Interviewer: The target is an autotransporter domain-containing protein from Devosia sp. Root635: MPYVSVATSLVPMAGVTLALKAETGVELADPLDGAAGRTAALDLGATWLLTPDITLSANLAAQQEWGLFDESIGRSVRMATLGARYAVSERFTYGARLSWSRHDDPGASYDKAGLALSLRGDF

The starting antibody Fv, numbered sequentially along each chain, is: VH: QVQLQQSGPELVRPGASVKMSCKASGYTFTSYAMHWVKQRPGQALEWIGMIDPDKGYKTLNQKFRGKATLNVDKSSNTAYMQLSSLTSEDSAVYYCAREEGSDDYWGQGTTLTVSS VL: DIQMTQSPASLSASVGETVTITCRASENVFMLLTWYQQKQGKSPQLLVYNADFLAEGVPSRFSGSGSGTQFSLKINSLQPEDFGGYFCQHYFRFKYTFGGGTKLEVK

Here is the predicted structure of the unmutated complex.
């Protein structure tokens, strides 16, 4: 399937990285389902090394589907994530992540949301 | 309370077609997409596609285009899948499933056996 | 399309051991990765969604991790009921793809 994508990142200051990925493409018609469509996706990310041991992160992502030759609007997904990691030592890292996503189409709309806490130990 | 009841086992000959059903209850049928999944014995799950029962929008895995056809009957809260031009590779258990939030609901599976 | 590589394909372990199963995607799937458990003769059951959120009723000995292209499922202190099949699944470009699966067997 033909898709075009762009990915880039920049470091506006020490310890901060911003990243962008965008793509668009065409889903060609299949004789049996009769559908053709266009898709687009965007991913924006940020990572901040607040200290040598603490990393913060944020991410926004979106995907959208449309009809190729008509104005129909298909499915969409929206996602946002915030995270923090704390390396207590070389062996132990605490983490926390908040996430939210919204899935939309006329017959399948729902949210997913949560908080995840983690402790990783390497022995 | 949410239930997905699938049709019974099917034994068919190569080259034939089969139509299996998935009757939904315990929720508003038109508010959630219905997915179909294939699993051959001892093999991985394969996503076949999904159908939006309200507007009829469908998405199929490319592998199943020309093989699977998805439909719904809103009046009976039933999703259907038809498989055509059957071969031994189509012998599998077929599941319907509905995803929502932190939960999934799966049917019990329909076993299809294609043999001469 | 996205390729999912799940490893190992089979794994033998004893009750009380800790095991890790991995999934690798060929492209970034963000956090939209799901883990299922499937016992013999049964339909799949949701275990983890959005990479690291436990589904309702799932014991805390299960944990998911990862993002982007690399994901793991860890099972601490295996119980007899944990033996069976495990599958990852992702959602990308409005299509779903399952990993090849892992069969977890008692040693």
């Amino acid at each position: 399937m033909p898709y075009v994508s762009v990915a880039t990142s920049l470091v506006p200051m020490a310890g901060v990285t911003l990243a962008l990925k965008a793509e668009t493409g065409v889903e060609l018609a299949d004789p049996l389902d009769g559908a053709a469509g266009r898709t687009a996706a965007l991913d924006l990310g940020a990572t901040w090394l607040l200290t040598p041991d603490i990393t913060l992160s944020a991410n926004l992502a979106a995907q959208q589907e449309w009809g190729l030759f008509d104005e129909s609007i298909g499915r969409s997904v929206r996602m946002a994530t915030l995270g923090a990691r704390y390396a207590v030592s070389e062996r132990f890292t605490y983490g926390a992540r908040l996430s939210w996503s919204r899935h939309d189409d006329p017959g399948a709309s729902y949210d997913k949301a949560g908080l995840a806490l983690s402790l990783r130990g390497d022995f | 309370q949410v239930q997905l009841q699938q049709s019974g086992p099917e034994l068919v000959r190569p080259g034939a077609s089969v139509k299996m059903s998935c009757k939904a209850s315990g929720y508003t049928f038109t508010s959630y997409a219905m997915h179909w999944v294939k699993q051959r014995p001892g093999q991985a799950l394969e996503w076949i596609g999904m159908i939006d029962p309200d507007k009829g929008y469908k998405t199929l895995n490319q592998k199943f285009r020309g093989k699977a056809t998805l439909n719904v009957d809103k009046s009976s809260n039933t999703a259907y899948m038809q498989l055509s031009s059957l071969t031994s590779e189509d012998s599998a258990v077929y599941y319907c499933a509905r995803e929502e939030g932190s939960d999934d609901y799966w049917g019990q599976g329909t076993t299809l056996t294609v043999s001469s | 399309d996205i390729q999912m590589t799940q490893s190992p394909a089979s794994l033998s372990a004893s009750v009380g051991e800790t095991v890790t199963i991995t999934c690798r995607a060929s492209e970034n799937v963000f956090m939209l990765l799901t883990w299922y458990q499937q016992k013999q003769g049964k339909s799949p059951q949701l275990l983890v969604y959005n990479a690291d959120f436990l589904a309702e009723g799932v014991p805390s000995r299960f944990s998911g991790s990862g993002s982007g292209t690399q994901f793991s499922l860890k099972i601490n202190s295996l119980q007899p009921e944990d033996f069976g099949g495990y599958f990852c699944q992702h959602y990308f470009r409005f299509k779903y793809t399952f990993g090849g699966g892992t069969k977890l067997e008692v040693k």

Designer: Every structure and binding outcome here is a computed prediction rather than a measurement.

Interviewer: What does light F30E in CDR-L1 do?

Designer: It is predicted to be damaging. Light F30 rests against target D43, and with glutamate the antibody has no reliable placement. Setting one acid beside another may be the trouble.

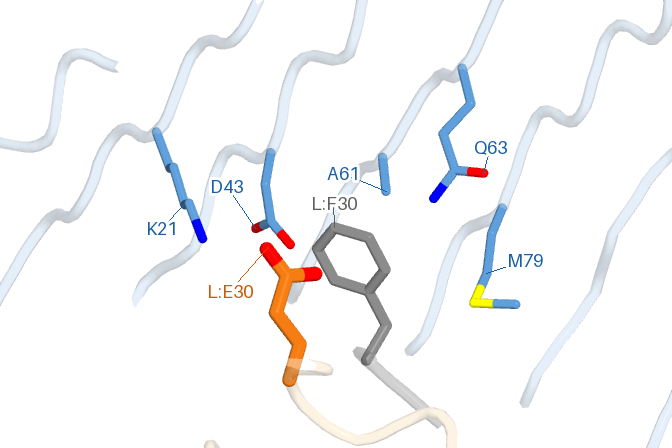
Light F30E near target D43, with the old side chain gray, the new one orange and target residues blue. Each close-up shows one of several predicted models, with close polar atoms joined by dashes; the description keeps to bonds found in a majority of the models.

Interviewer: And light F30R with heavy Y57G in CDR-H2?

Designer: The prediction is again damaging, with the docking uncertain. Arginine could in principle pair with target D43, but the design gives up two rings, including the heavy Y57 ring against target P106. Either loss could matter.

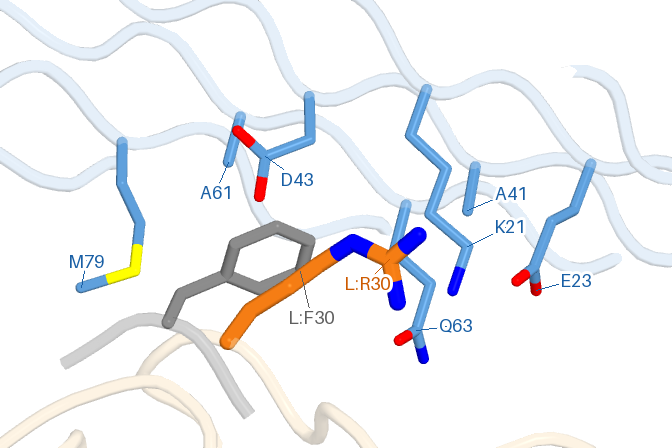
Light F30R near target K21, E23 and D43.

Interviewer: How about heavy E99S in CDR-H3 with light F53W in CDR-L2?

Designer: That pair is predicted to be damaging and yields no dependable complex. Heavy E99 starts with a hydrogen bond to target Y110 and a salt bridge to K112, while light F53 covers target R97, S99 and G114 to A116. The lost charge or the added bulk might be responsible.

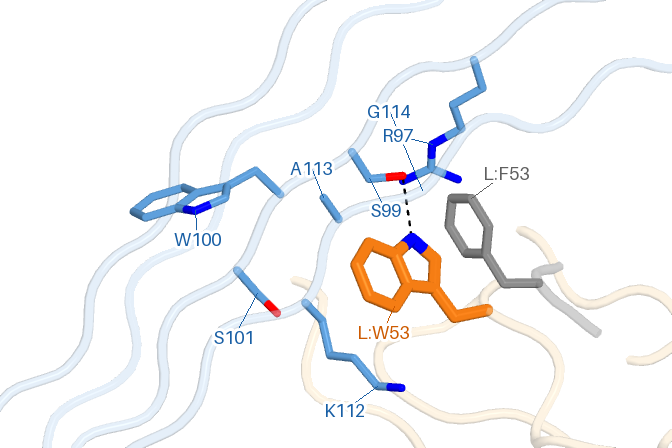
Light F53W near target R97, S99 and G114.

Interviewer: What about light F30R/F94K?

Designer: Damaging, by prediction, with no settled binding mode. Light F94, in CDR-L3, lies across target T39, Q63 to E65, R75 and S76. Flexible cations may be poor substitutes for the two flat rings.

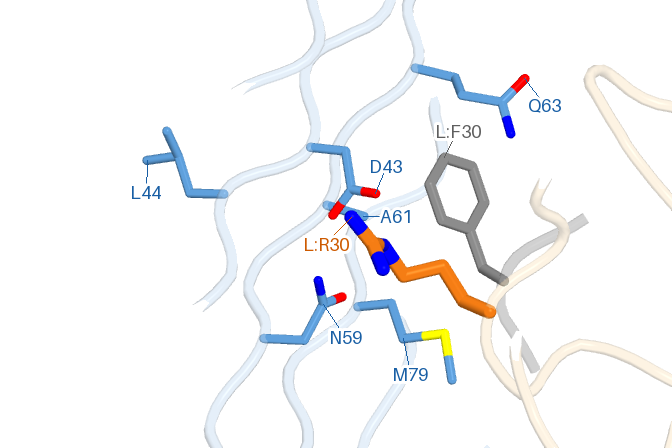
Light F30R near target D43, with the variant overlaid on the earlier design's pose.

Interviewer: Light F94N by itself?

Designer: This is predicted to be damaging, and its placement is unclear. Small, polar asparagine probably cannot cover the patch that phenylalanine does.

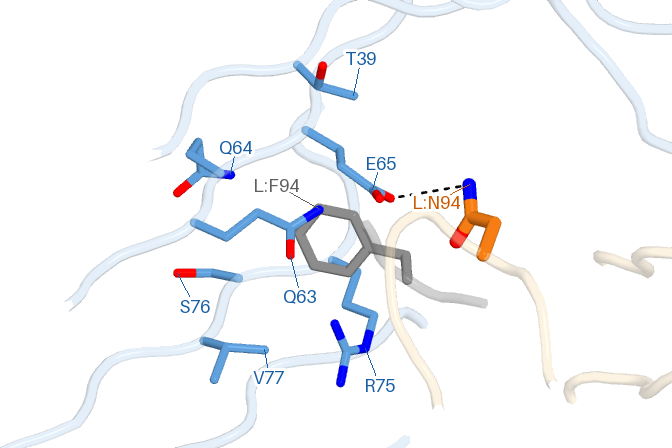
Light F94N near target Q63, E65 and R75.

Interviewer: And light F94T?

Designer: Threonine is also expected to be damaging, with no trustworthy docking. Its short, branched side chain likely lacks the ring's reach across the target strands.

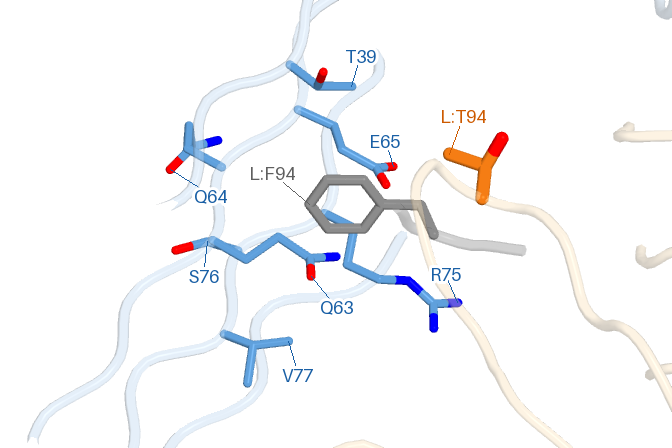
Light F94T near target T39, Q63 and S76.

Interviewer: Then light F94Y?

Designer: It too is predicted to be damaging, leaving the position of the antibody in doubt. Tyrosine only adds a hydroxyl, so the site seems to need phenylalanine's particular shape and nonpolar edge. The starting design remains the best design so far.

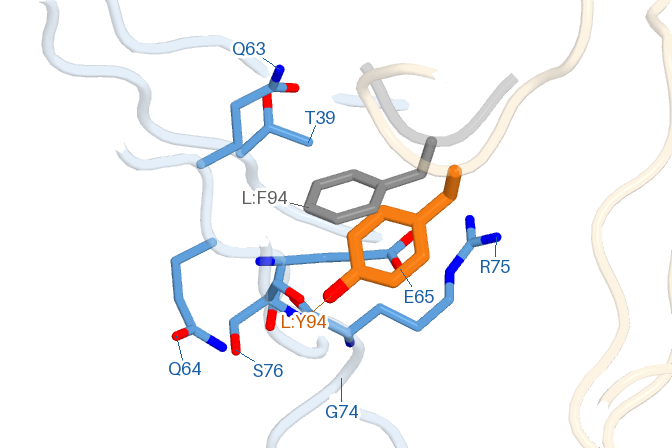
Light F94Y near target Q63, E65 and R75, with the variant overlaid on the earlier design's pose.

Interviewer: What happens with heavy E100Y in CDR-H3 and light Y49W in the framework?

Designer: Together they are predicted to be advantageous, making this the best design so far. Heavy E100 has no consistent partner, whereas tyrosine leans on target Y110. Light W49 keeps the contact with target K112 and extends to A113. Both plausibly bury more surface, though their shares cannot be separated.

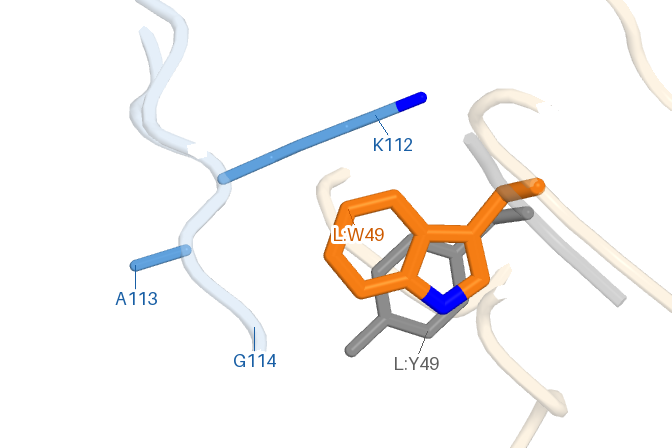
Light Y49W near target K112, A113 and G114.

Interviewer: On that background, heavy G101Y with light R93T?

Designer: The predicted effect is severely damaging, and no credible complex emerges. Light R93, in CDR-L3, touches target Y3, forms a salt bridge with E23 and makes a backbone hydrogen bond to Q63. Threonine cannot supply that charge, and a ring may crowd the spot where heavy G101 grazes target Y110 and K112.

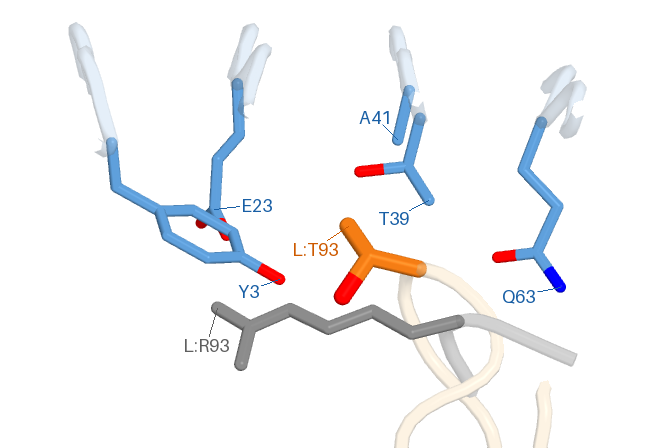
Light R93T near target Y3, E23 and Q63.

Interviewer: What about heavy D52S in CDR-H2?

Designer: It is predicted to be advantageous and joins the best design so far. Aspartate only brushes target P106 and G107, but serine hydrogen bonds to the P106 backbone. A small, neutral hydroxyl seems to suit this loop better.

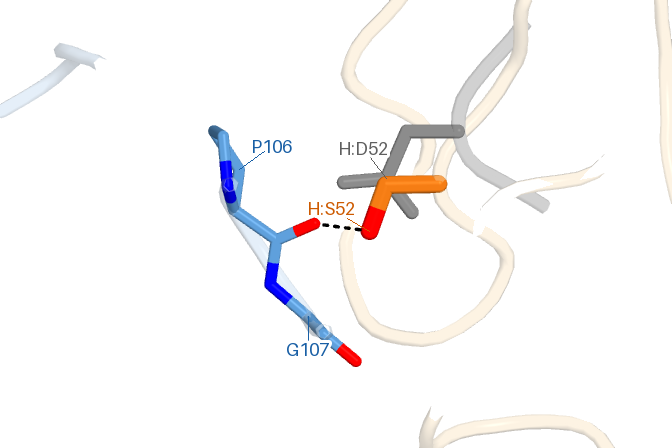
Heavy D52S near target P106 and G107.

Interviewer: And light D52E in CDR-L2 with light Y91H in CDR-L3?

Designer: Strongly advantageous, the prediction says, so both carry forward. Light E52 retains the salt bridge to target R97. Light Y91 only skims target Q63, R75 and V77, while H91 makes a backbone hydrogen bond to Q63. Heavy M50 also gains target D105, and heavy D54 and K55 gain G107, though heavy Y57 loses I73. The pair may let the whole antibody sit better.

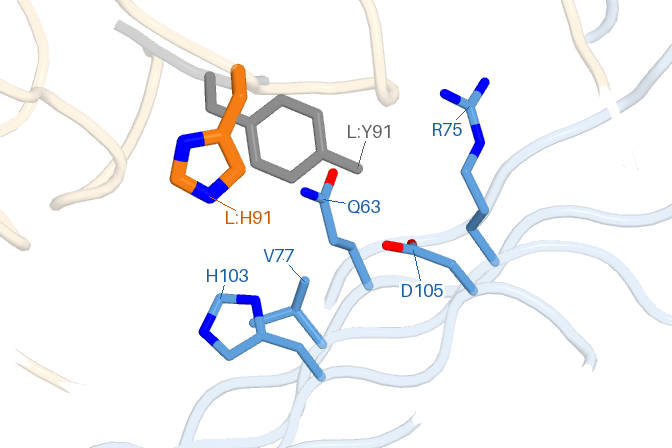
Light Y91H near target Q63, R75 and V77.

Interviewer: How does heavy G101D with light F92Q fare?

Designer: It is predicted to be severely damaging. Light F92 lies against target E23 and A41, and glutamine trades that for a hydrogen bond to E23. Heavy D101 presses on target Y110 and heavy E99 pairs with R75, but the antibody shifts and loses the heavy M50, D54 and K55 contacts. The new polar bonds apparently do not repay the lost packing.

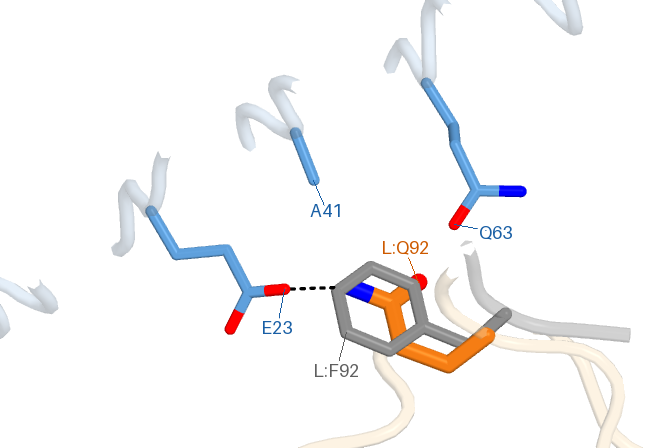
Light F92Q near target E23, A41 and Q63.

Interviewer: Light F53I alone?

Designer: That mutation is predicted to be damaging. Isoleucine still touches target S99 and G114 to A116 but misses R97 and L98. Light N50 gains a hydrogen bond to target S99, while heavy M50 leaves D105. The ring's breadth probably matters beyond hydrophobicity.

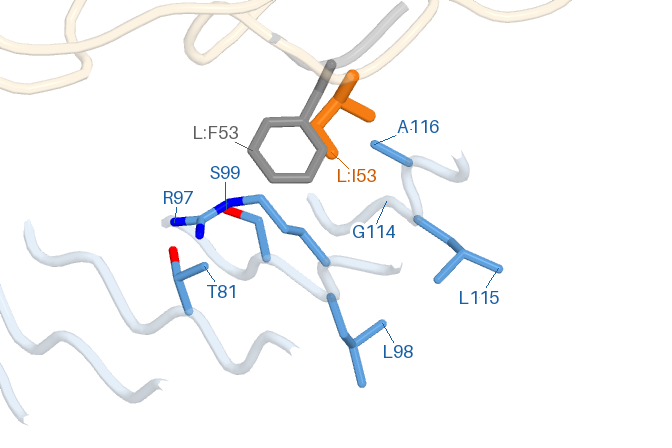
Light F53I near target R97, L98 and S99.

Interviewer: What about light R93L/K95R, both in CDR-L3?

Designer: The expected result is severely damaging. Light R95 preserves the salt bridge to target E27. Light L93 keeps the backbone bond to target Q63 but exchanges Y3 and the E23 salt bridge for A40 and A41, and the heavy chain contacts around target D105 to G107 rearrange. The lost bridge is a plausible cause, though neither mutation is isolated.

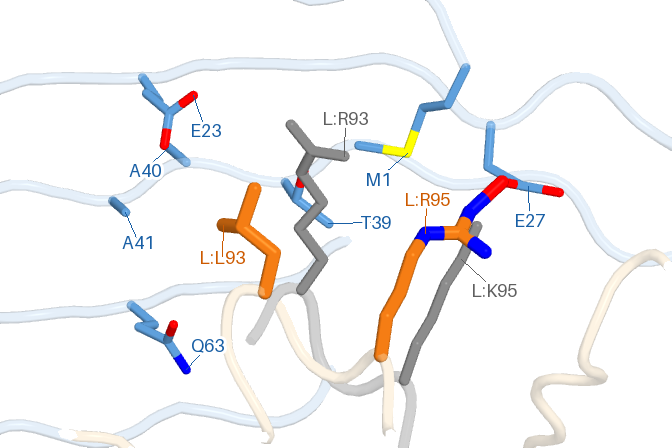
Light R93L/K95R near target E23, E27 and A41.

Interviewer: And heavy D103F in CDR-H3?

Designer: It is predicted to be advantageous and becomes part of the best design so far. Neither side chain holds a lasting target contact, so the effect looks indirect. Heavy E99 gains a salt bridge to target R75, heavy Y100 bonds to the D111 backbone, and heavy K55 reaches P106. Meanwhile heavy S52 loses its P106 bond, heavy M50 loses D105 and light F30 loses A41.

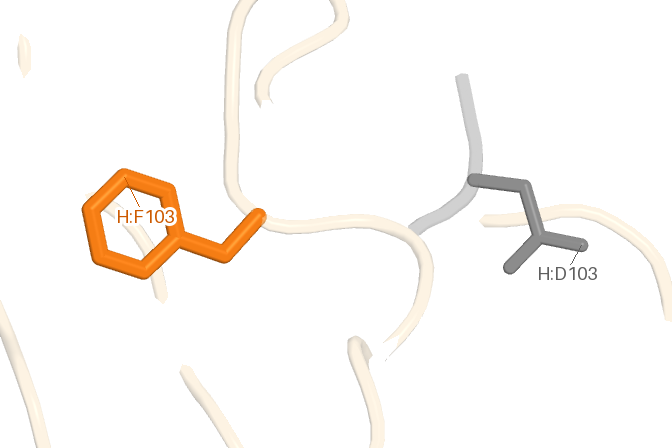
Heavy D103F, with the old binder overlaid on the new pose and no target residue near enough to draw.

Interviewer: What of heavy T59S in CDR-H2 with light K95L?

Designer: These are predicted to be tolerated, with no real gain, and are not kept. Heavy position 59 has no regular partner either way. Light K95 by now merely rests against target E27, which leucine can also do.

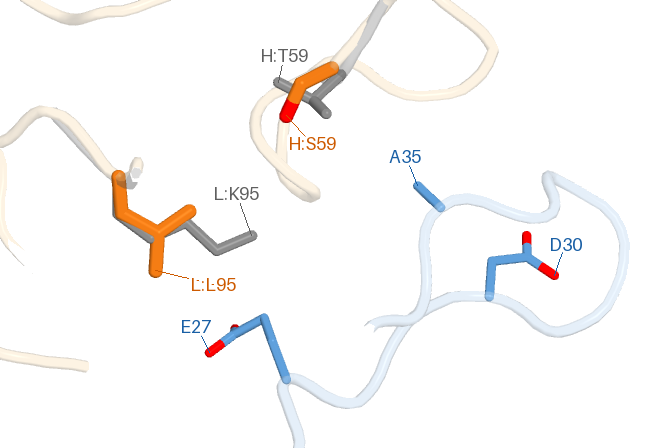
Light K95L and heavy T59S, shown with target E27, D30 and A35.

Interviewer: And heavy D54G/Y100I?

Designer: Tolerated is the prediction, so the best design so far stands. Heavy G54 has only a glancing contact where aspartate meets target G107. Heavy I100 keeps target Y110 and the backbone bond to K112, but drops the K112 packing and the D111 bond. Light K95 leaves target E27, and a new bond from heavy S52 to target D105 may offset these losses.

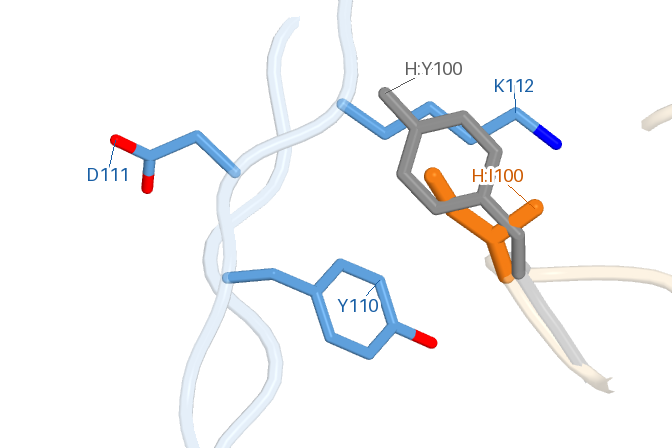
Heavy Y100I near target Y110, D111 and K112.

Interviewer: Which design is best overall?

Designer: The one with heavy D52S/E100Y/D103F and light Y49W/D52E/Y91H, predicted to be strongly advantageous over the start, with a confidently modelled interface: VH: QVQLQQSGPELVRPGASVKMSCKASGYTFTSYAMHWVKQRPGQALEWIGMISPDKGYKTLNQKFRGKATLNVDKSSNTAYMQLSSLTSEDSAVYYCAREYGSFDYWGQGTTLTVSS VL: DIQMTQSPASLSASVGETVTITCRASENVFMLLTWYQQKQGKSPQLLVWNAEFLAEGVPSRFSGSGSGTQFSLKINSLQPEDFGGYFCQHHFRFKYTFGGGTKLEVK

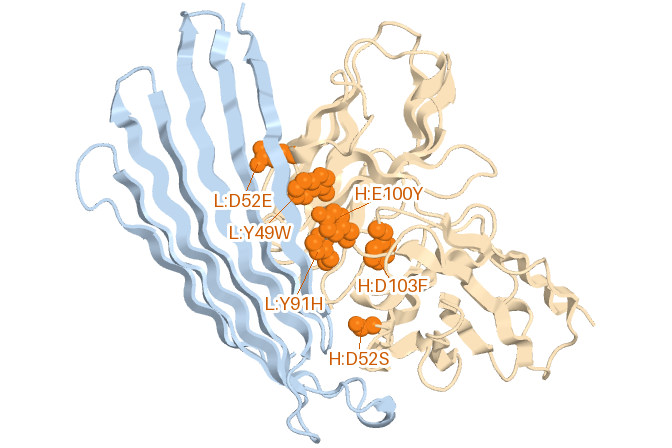
The whole final complex, with the target pale blue, the binder pale orange and the changed side chains as orange spheres.

Interviewer: What does this target want from a binder?

Designer: The predictions favor broad rings against its strands: light F94 over target Q63 to E65 and R75 to V77, light F53 over R97 to S99 and G114 to A116, and light F30 by K21 and D43. Around them, the favored design pairs light R93 with target E23, light E52 with R97 and heavy E99 with R75. It also sets light W49 along target K112 to G114, a sizeable hydrophobic side chain at heavy 100 against Y110, and a small serine at heavy 52 by the D105 to G107 stretch. Light H91 and heavy F103 are worth retaining, while heavy 54, heavy 59 and light 95 appear more forgiving.

The predictions argue against replacing light F94, even with tyrosine, shrinking light F53 or putting an acid at light 30. Replacing light F92 or R93, or enlarging heavy G101, also looks risky, though that evidence comes only from paired mutations.